A nanobody against a PadR family regulator

A proline lodged in a helix, with two tyrosines close by, marks this site on a PadR family transcriptional regulator from Faecalibacterium prausnitzii. The binder is a nanobody. Every structure and binding effect described here is computed, not measured.

Target sequence: MGVSENLKRGVTEIVLLALLSQQDMYGYEMAQAMRERSHEKFTLLETSMYPTLYRLQDNGYISAREELVGKRRKRTYYHLEPAGRAYFQKIFAEYMTVQQGVQEILTSCQEEVTDIEP

Starting nanobody: QVQLVESGGGLVQAGGSLRLSCAASGSISEFDALGWYRQAPGKQRELVAVIILGRPTEYADSVEGRSTISSDNAKNTVYLQLSSLKPEDTAVYYCNAYREGSSSYEPDLTYWGQGTQVTVSS

Folding the sequences together gives this model.
Amino acid sequence: MGVSENLKRGVTEIVLLALLSQQDMYGYEMAQAMRERSHEKFTLLETSMYPTLYRLQDNGYISAREELVGKRRKRTYYHLEPAGRAYFQKIFAEYMTVQQGVQEILTSCQEEVTDIEP
Amino acid sequence: QVQLVESGGGLVQAGGSLRLSCAASGSISEFDALGWYRQAPGKQRELVAVIILGRPTEYADSVEGRSTISSDNAKNTVYLQLSSLKPEDTAVYYCNAYREGSSSYEPDLTYWGQGTQVTVSS
């Protein structure tokens, strides 16, 4: 149960890169972190998340490594590369500018609107 | 609008195998990701497997080594082969397909089947 898919699409890269800026993670970890840290407000299905991860990897923004867990399980961990960190800083700044602009417009129309949490 | 229809579920003894099928009403090559999820009574829906053309398949830890996801583009069908089934694999299994919107004005699209019941007796 999250926000509309349209609203999520604009920020999916930012959220994934932000999580990876803190530590290497595998897909399940990222999906759980999104749910937990947003208090259930931002959730993604793994089928929606992986295409974005692969695009980020193809662009050289993140890398993947396989690690064995036990004798037979493999996990794919993702790592934020220097180019990805630069890209993240850029798109995060752009997002914050747009978000602030939207907030200012909404506030100007309502006068009593409180801050809207993502 | 694409419709997804699952089949192949049923009652099976522990240790057994089942092959689930998901037939799409349109071309599955148009999706960015295809997958299977499951939901056991009283639990959250969880990923089972994801297939993306040209990429390694991804499996949930709980089914790694006991499941194989595959697709047949000519038949517009995605399969999930389950083996060494355990009672905890009892769940409704859902097919899922995802397509990213082509522009900022086109939404991402997610499709679900109605599900197929798998019951594993001890």

Residues are numbered sequentially along each chain. At the start, the nanobody's CDR1 meets the target's proline, P51, and CDR2 meets the tyrosines, Y50 and Y54. CDR3 reaches target T47 and R9, while the framework covers target L45 to T47 and R73. Mutations are always in the binder, and the baseline is the best design so far.

1. If S103M in CDR3 were the only difference from the baseline, would binding remain the same? No, it is predicted to decrease. Position 103 hydrogen-bonds to target R9 through its backbone, so methionine keeps that bond and adds nothing. Binder D61 loses its salt bridge to target R73, though the contacts do not show why.

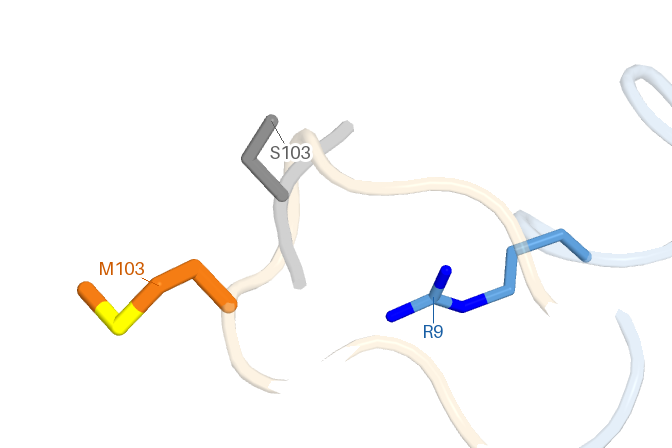
S103M beside target R9, with the old side chain in gray, the new one in orange and target residues in blue. In every panel, a dashed line is a polar contact in that particular model; only those that persist from model to model count as bonds in the text.

2. Is A33L in CDR1, together with E58D in CDR2, deleterious to binding? Yes, severely so in the prediction, and the binder cannot be placed reliably. In the baseline, A33 fits against target T47 and P51, while E58 lies against target Y50 and hydrogen-bonds to Y54. Leucine may be too bulky or aspartate too short; the pair cannot separate these explanations.

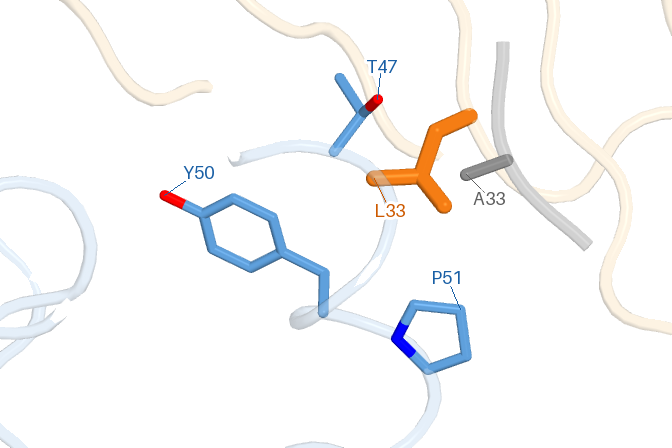
A33L with target T47, Y50 and P51.

3. True or false: I52K with R55K, both in CDR2, would cost the binder some binding. True, a large loss is predicted, with no dependable binding arrangement. Baseline I52 contacts target Y50, P51 and Y54, and binder R55 rests on Y54 while forming a salt bridge to target D58. A charge on that largely nonpolar patch may be costly, but neither mutation is tested alone.

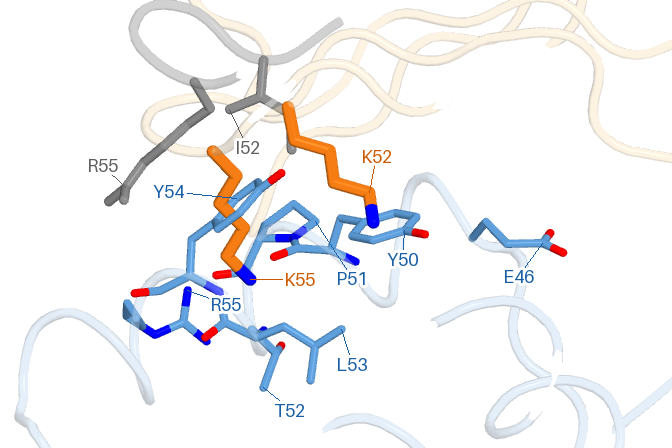
I52K and R55K, laid onto the earlier design's pose, near target Y50, P51, Y54 and R55.

4. Does the binder bind better with R55M in CDR2 and Y98M in CDR3? No, it is expected to bind far worse, and its placement is uncertain. Methionine cannot form binder R55's salt bridge to target D58, and it lacks the ring that Y98 lays across target T47, S48 and P51. Either loss could matter.

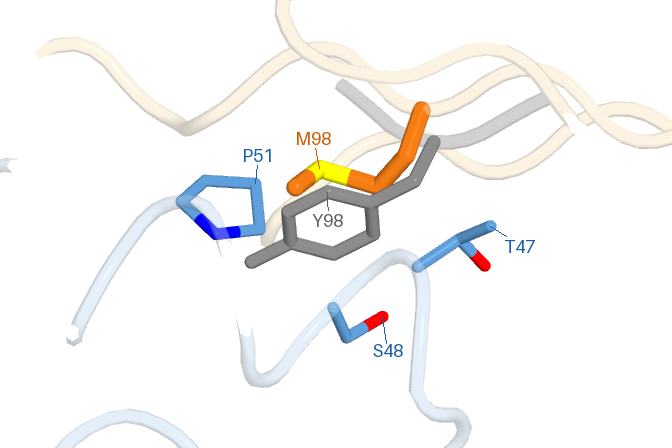
Y98M with target T47, S48 and P51.

5. Following D32E in CDR1, how does the binder compare with the baseline? It is predicted to bind comparably. Both acids lie against target P51, so the extra length seems to make little difference. A hydrogen bond appears between binder Q44 and target R35 without evident benefit. The starting design remains the baseline.

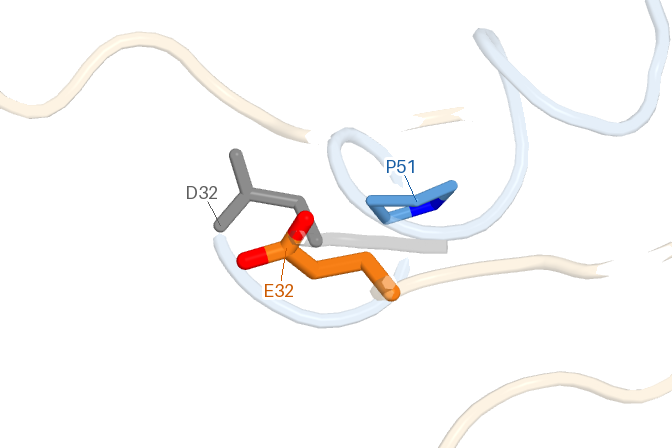
D32E beside target P51.

6. Would you keep the P56G variant, changed in CDR2, or drop it? Keep it; predicted binding improves, and it becomes the baseline. Proline and glycine both only graze target Y54. Elsewhere, binder V50 gains contact with target E46, while binder Y37 loses its contact and hydrogen bond with the T47 side chain. These shifts do not clearly explain the gain; glycine's backbone freedom may let the loop settle better.

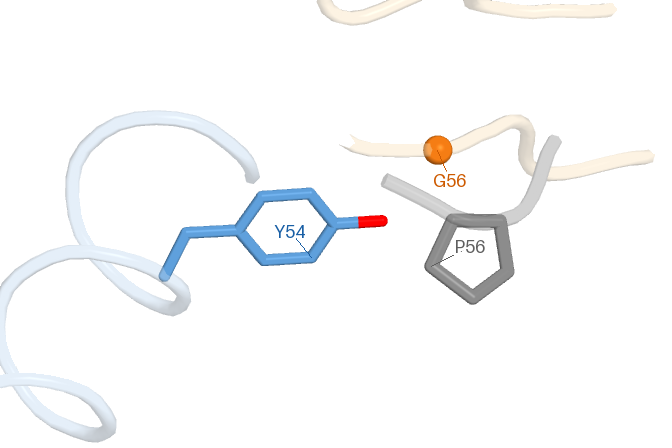
P56G beside target Y54.

7. If I52K and R55Y were the only differences from the baseline, would binding remain the same? No, it is predicted to decrease. Binder K52 keeps target Y50 and Y54 but leaves P51, as does binder A33. Tyrosine at 55 still touches target Y54 but has no salt bridge to D58. Binder E58 gains hydrogen bonds to target Y50 and the backbone of G27 and Y28, which apparently do not compensate.

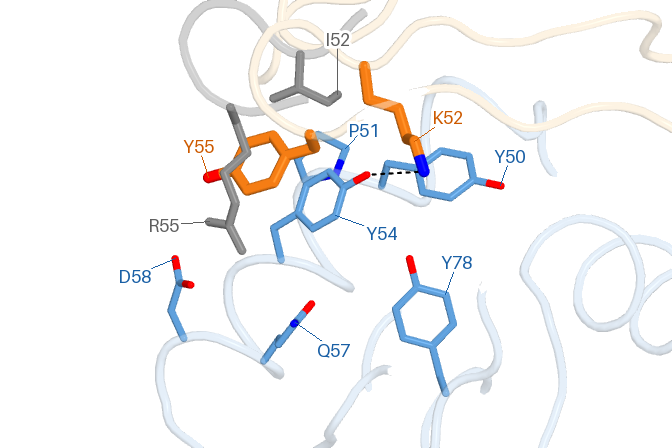
I52K and R55Y with target Y50, P51, Y54 and D58.

8. Is S104Y in CDR3 deleterious to binding? No, it is computed to be neutral. Serine only brushes target R9, and tyrosine finds no lasting contact, so this position seems to contribute little. The baseline is unchanged.

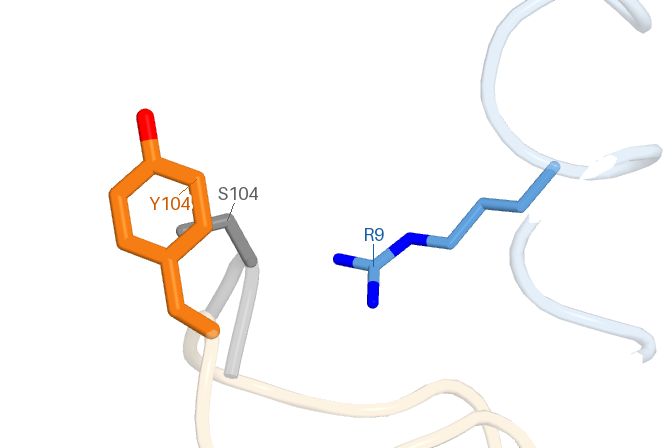
S104Y near target R9.

9. True or false: D108Q in CDR3 would cost the binder some binding. False; binding is predicted to be retained. Aspartate forms a salt bridge with target R9, whereas neutral glutamine has no stable contact. The bridge appears dispensable, perhaps because CDR3 also holds R9 through backbone hydrogen bonds. D108 stays in the baseline.

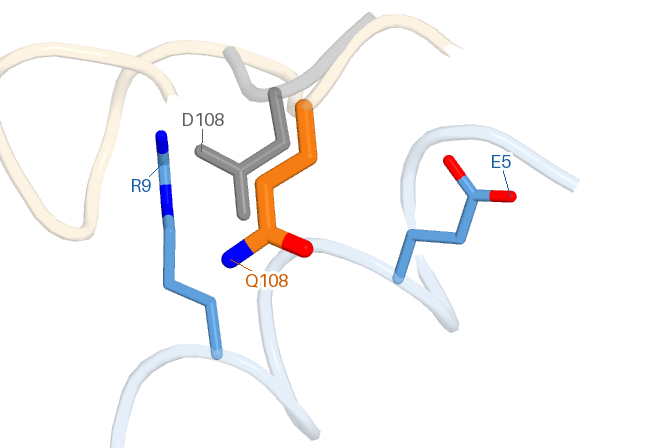
D108Q with target E5 and R9.

10. Does the binder bind better with E106V and T110N in CDR3? No, about the same in the prediction, so neither is carried forward. Valine keeps the hydrogen bond to target R9, which needs only the backbone. Position 110 goes from skimming target L45 to skimming L45, T47 and S48. Binder Y37 trades a hydrogen bond to target E46 for one to T47, plausibly an even exchange.

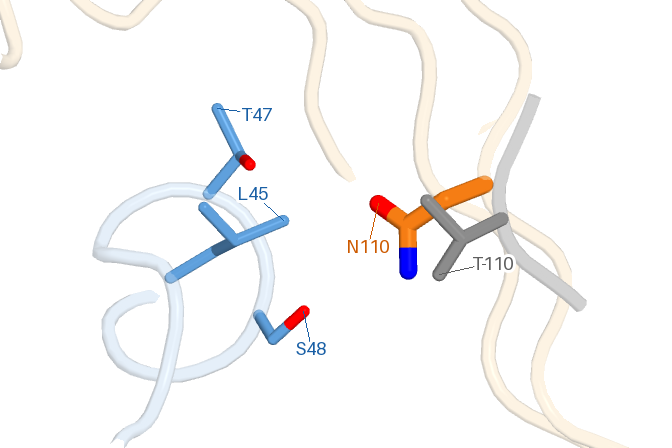
T110N with target L45, T47 and S48.

11. Following I52T and E58R in CDR2, how does the binder compare with the baseline? It is predicted to bind better, and becomes the new baseline. The smaller threonine keeps target P51 and Y54 but gives up Y50. Arginine retains glutamate's contacts with Y50 and Y54, and reaches on to a target strand, touching T76 and hydrogen-bonding to T76 and Y78. Binder E64 also gains contact with target K74. Arginine's reach is a plausible cause, but this trial cannot divide the credit.

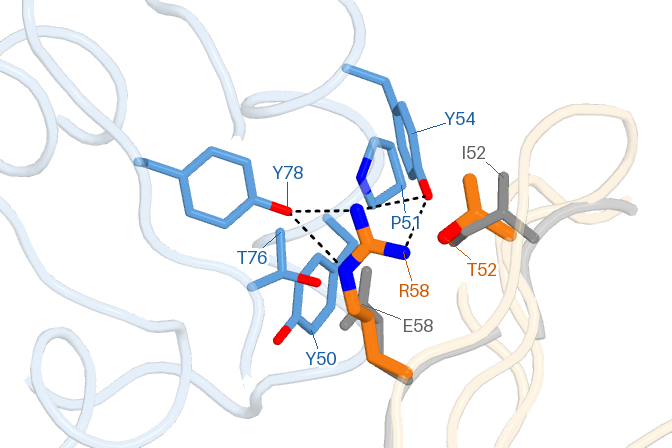
E58R and I52T with target Y50, P51, Y54, T76 and Y78.

12. Would you keep the variant with T52I and G56W or drop it? Drop it; predicted binding suffers greatly. Isoleucine regains target Y50 and tryptophan presses against Y54. However, binder R55 loses both target Y54 and its salt bridge to D58, and binder R58 loses its bond to target Y78. Earlier baselines accommodate I52, so the bulky tryptophan is the likelier cause, though it is not isolated.

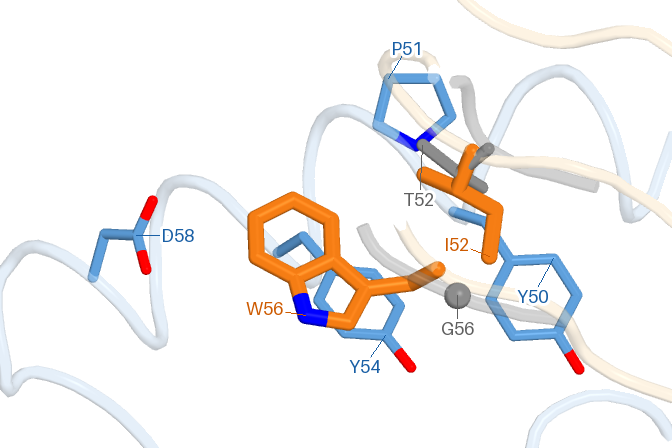
T52I and G56W with target Y50, P51, Y54 and D58.

13. If Y98D in CDR3 were the only difference from the baseline, would binding remain the same? No, it is expected to decrease. Aspartate keeps target T47 and S48, even adding a hydrogen bond to S48, but no longer reaches P51. Aromatic rings sit well against proline, and the new bond seems a poor substitute.

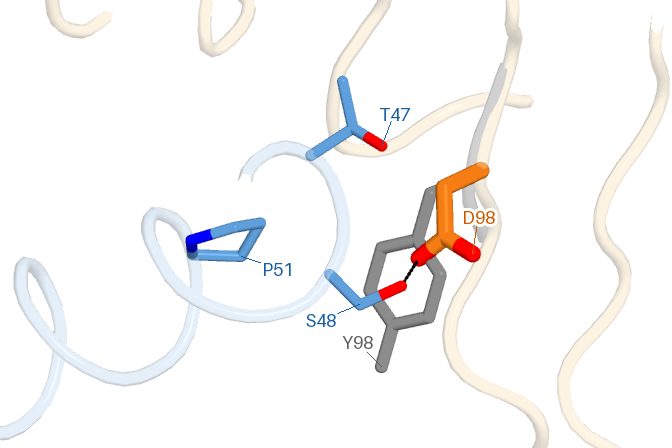
Y98D with target T47, S48 and P51.

14. Is R58K in CDR2 deleterious to binding? No, it is predicted to be neutral, and arginine stays. Lysine still lies against target Y50 and T76 and hydrogen-bonds to Y54. The bonds to T76 and Y78 disappear, as does binder E64's bond to the backbone of target K74. A long, positive side chain therefore seems to matter more than those particular bonds.

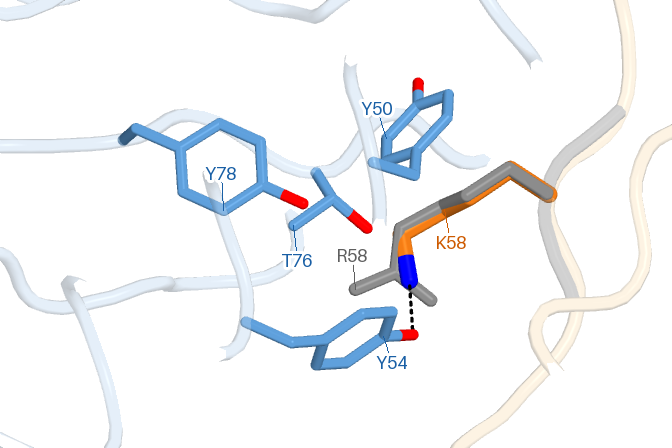
R58K with target Y50, Y54, T76 and Y78.

15. True or false: T52E in CDR2 with S103A in CDR3 would cost the binder some binding. True, the predicted loss is large, and no trustworthy placement emerges. Baseline T52 sits against target P51 and Y54, where a charge may be hard to bury. Alanine could in principle keep S103's backbone bond to target R9, but the other mutation at 103 also fares worse, so it cannot be cleared.

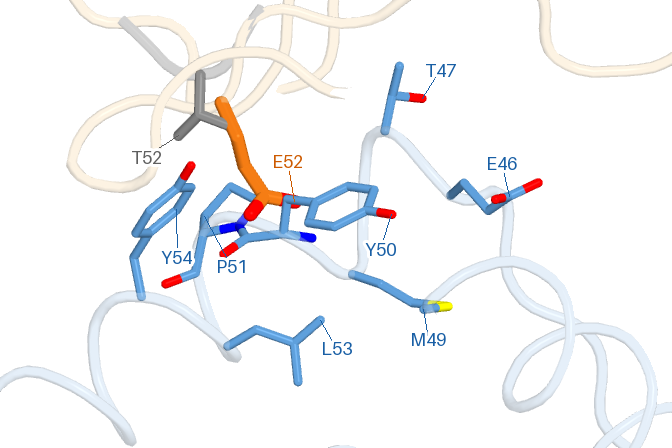
T52E, laid onto the earlier design's pose, near target Y50, P51 and Y54.

16. Does the binder bind better with R58E in CDR2? No, worse in the prediction. Glutamate keeps target Y50 but loses T76 and the hydrogen bonds to Y54 and Y78, while binder T52 slips off target P51. This reversal isolates position 58 and supports arginine's part in the gain of trial 11.

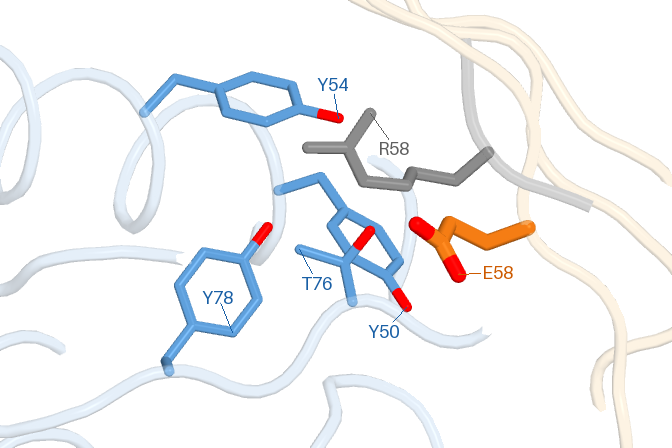
R58E with target Y50, Y54, T76 and Y78.

The best design comes from trial 11 and carries I52T, P56G and E58R. It is predicted to bind far better than the starting nanobody, with moderate confidence in the modelled interface.

Final nanobody: QVQLVESGGGLVQAGGSLRLSCAASGSISEFDALGWYRQAPGKQRELVAVITLGRGTRYADSVEGRSTISSDNAKNTVYLQLSSLKPEDTAVYYCNAYREGSSSYEPDLTYWGQGTQVTVSS

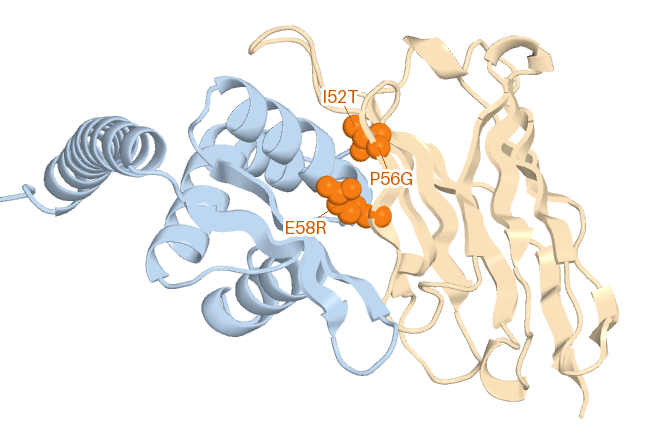
The whole final complex, with the target in pale blue, the binder in pale orange and the side chains that differ from the start as orange spheres.

The predictions favor a binder that covers target Y50, P51 and Y54. The clearest preferences are tyrosine at binder position 98 against P51, glycine at 56, and a long, positive side chain at 58 reaching toward target T76. Evidence from paired mutations also favors a small residue at binder 33, an uncharged one at 52, and arginine at 55 facing target D58. Binder Y37, N96 and W112 support the interface around target L45 to T47, and D61 and E64 meet the strand at R73 to R75, but none is mutated here.

Near target R9, the predictions tolerate changes at binder 104, 106 and 108, while favoring serine over methionine at 103. They disfavor acids at binder 58 and 98 and, less certainly, charge at 52 or bulk at 33 and 56.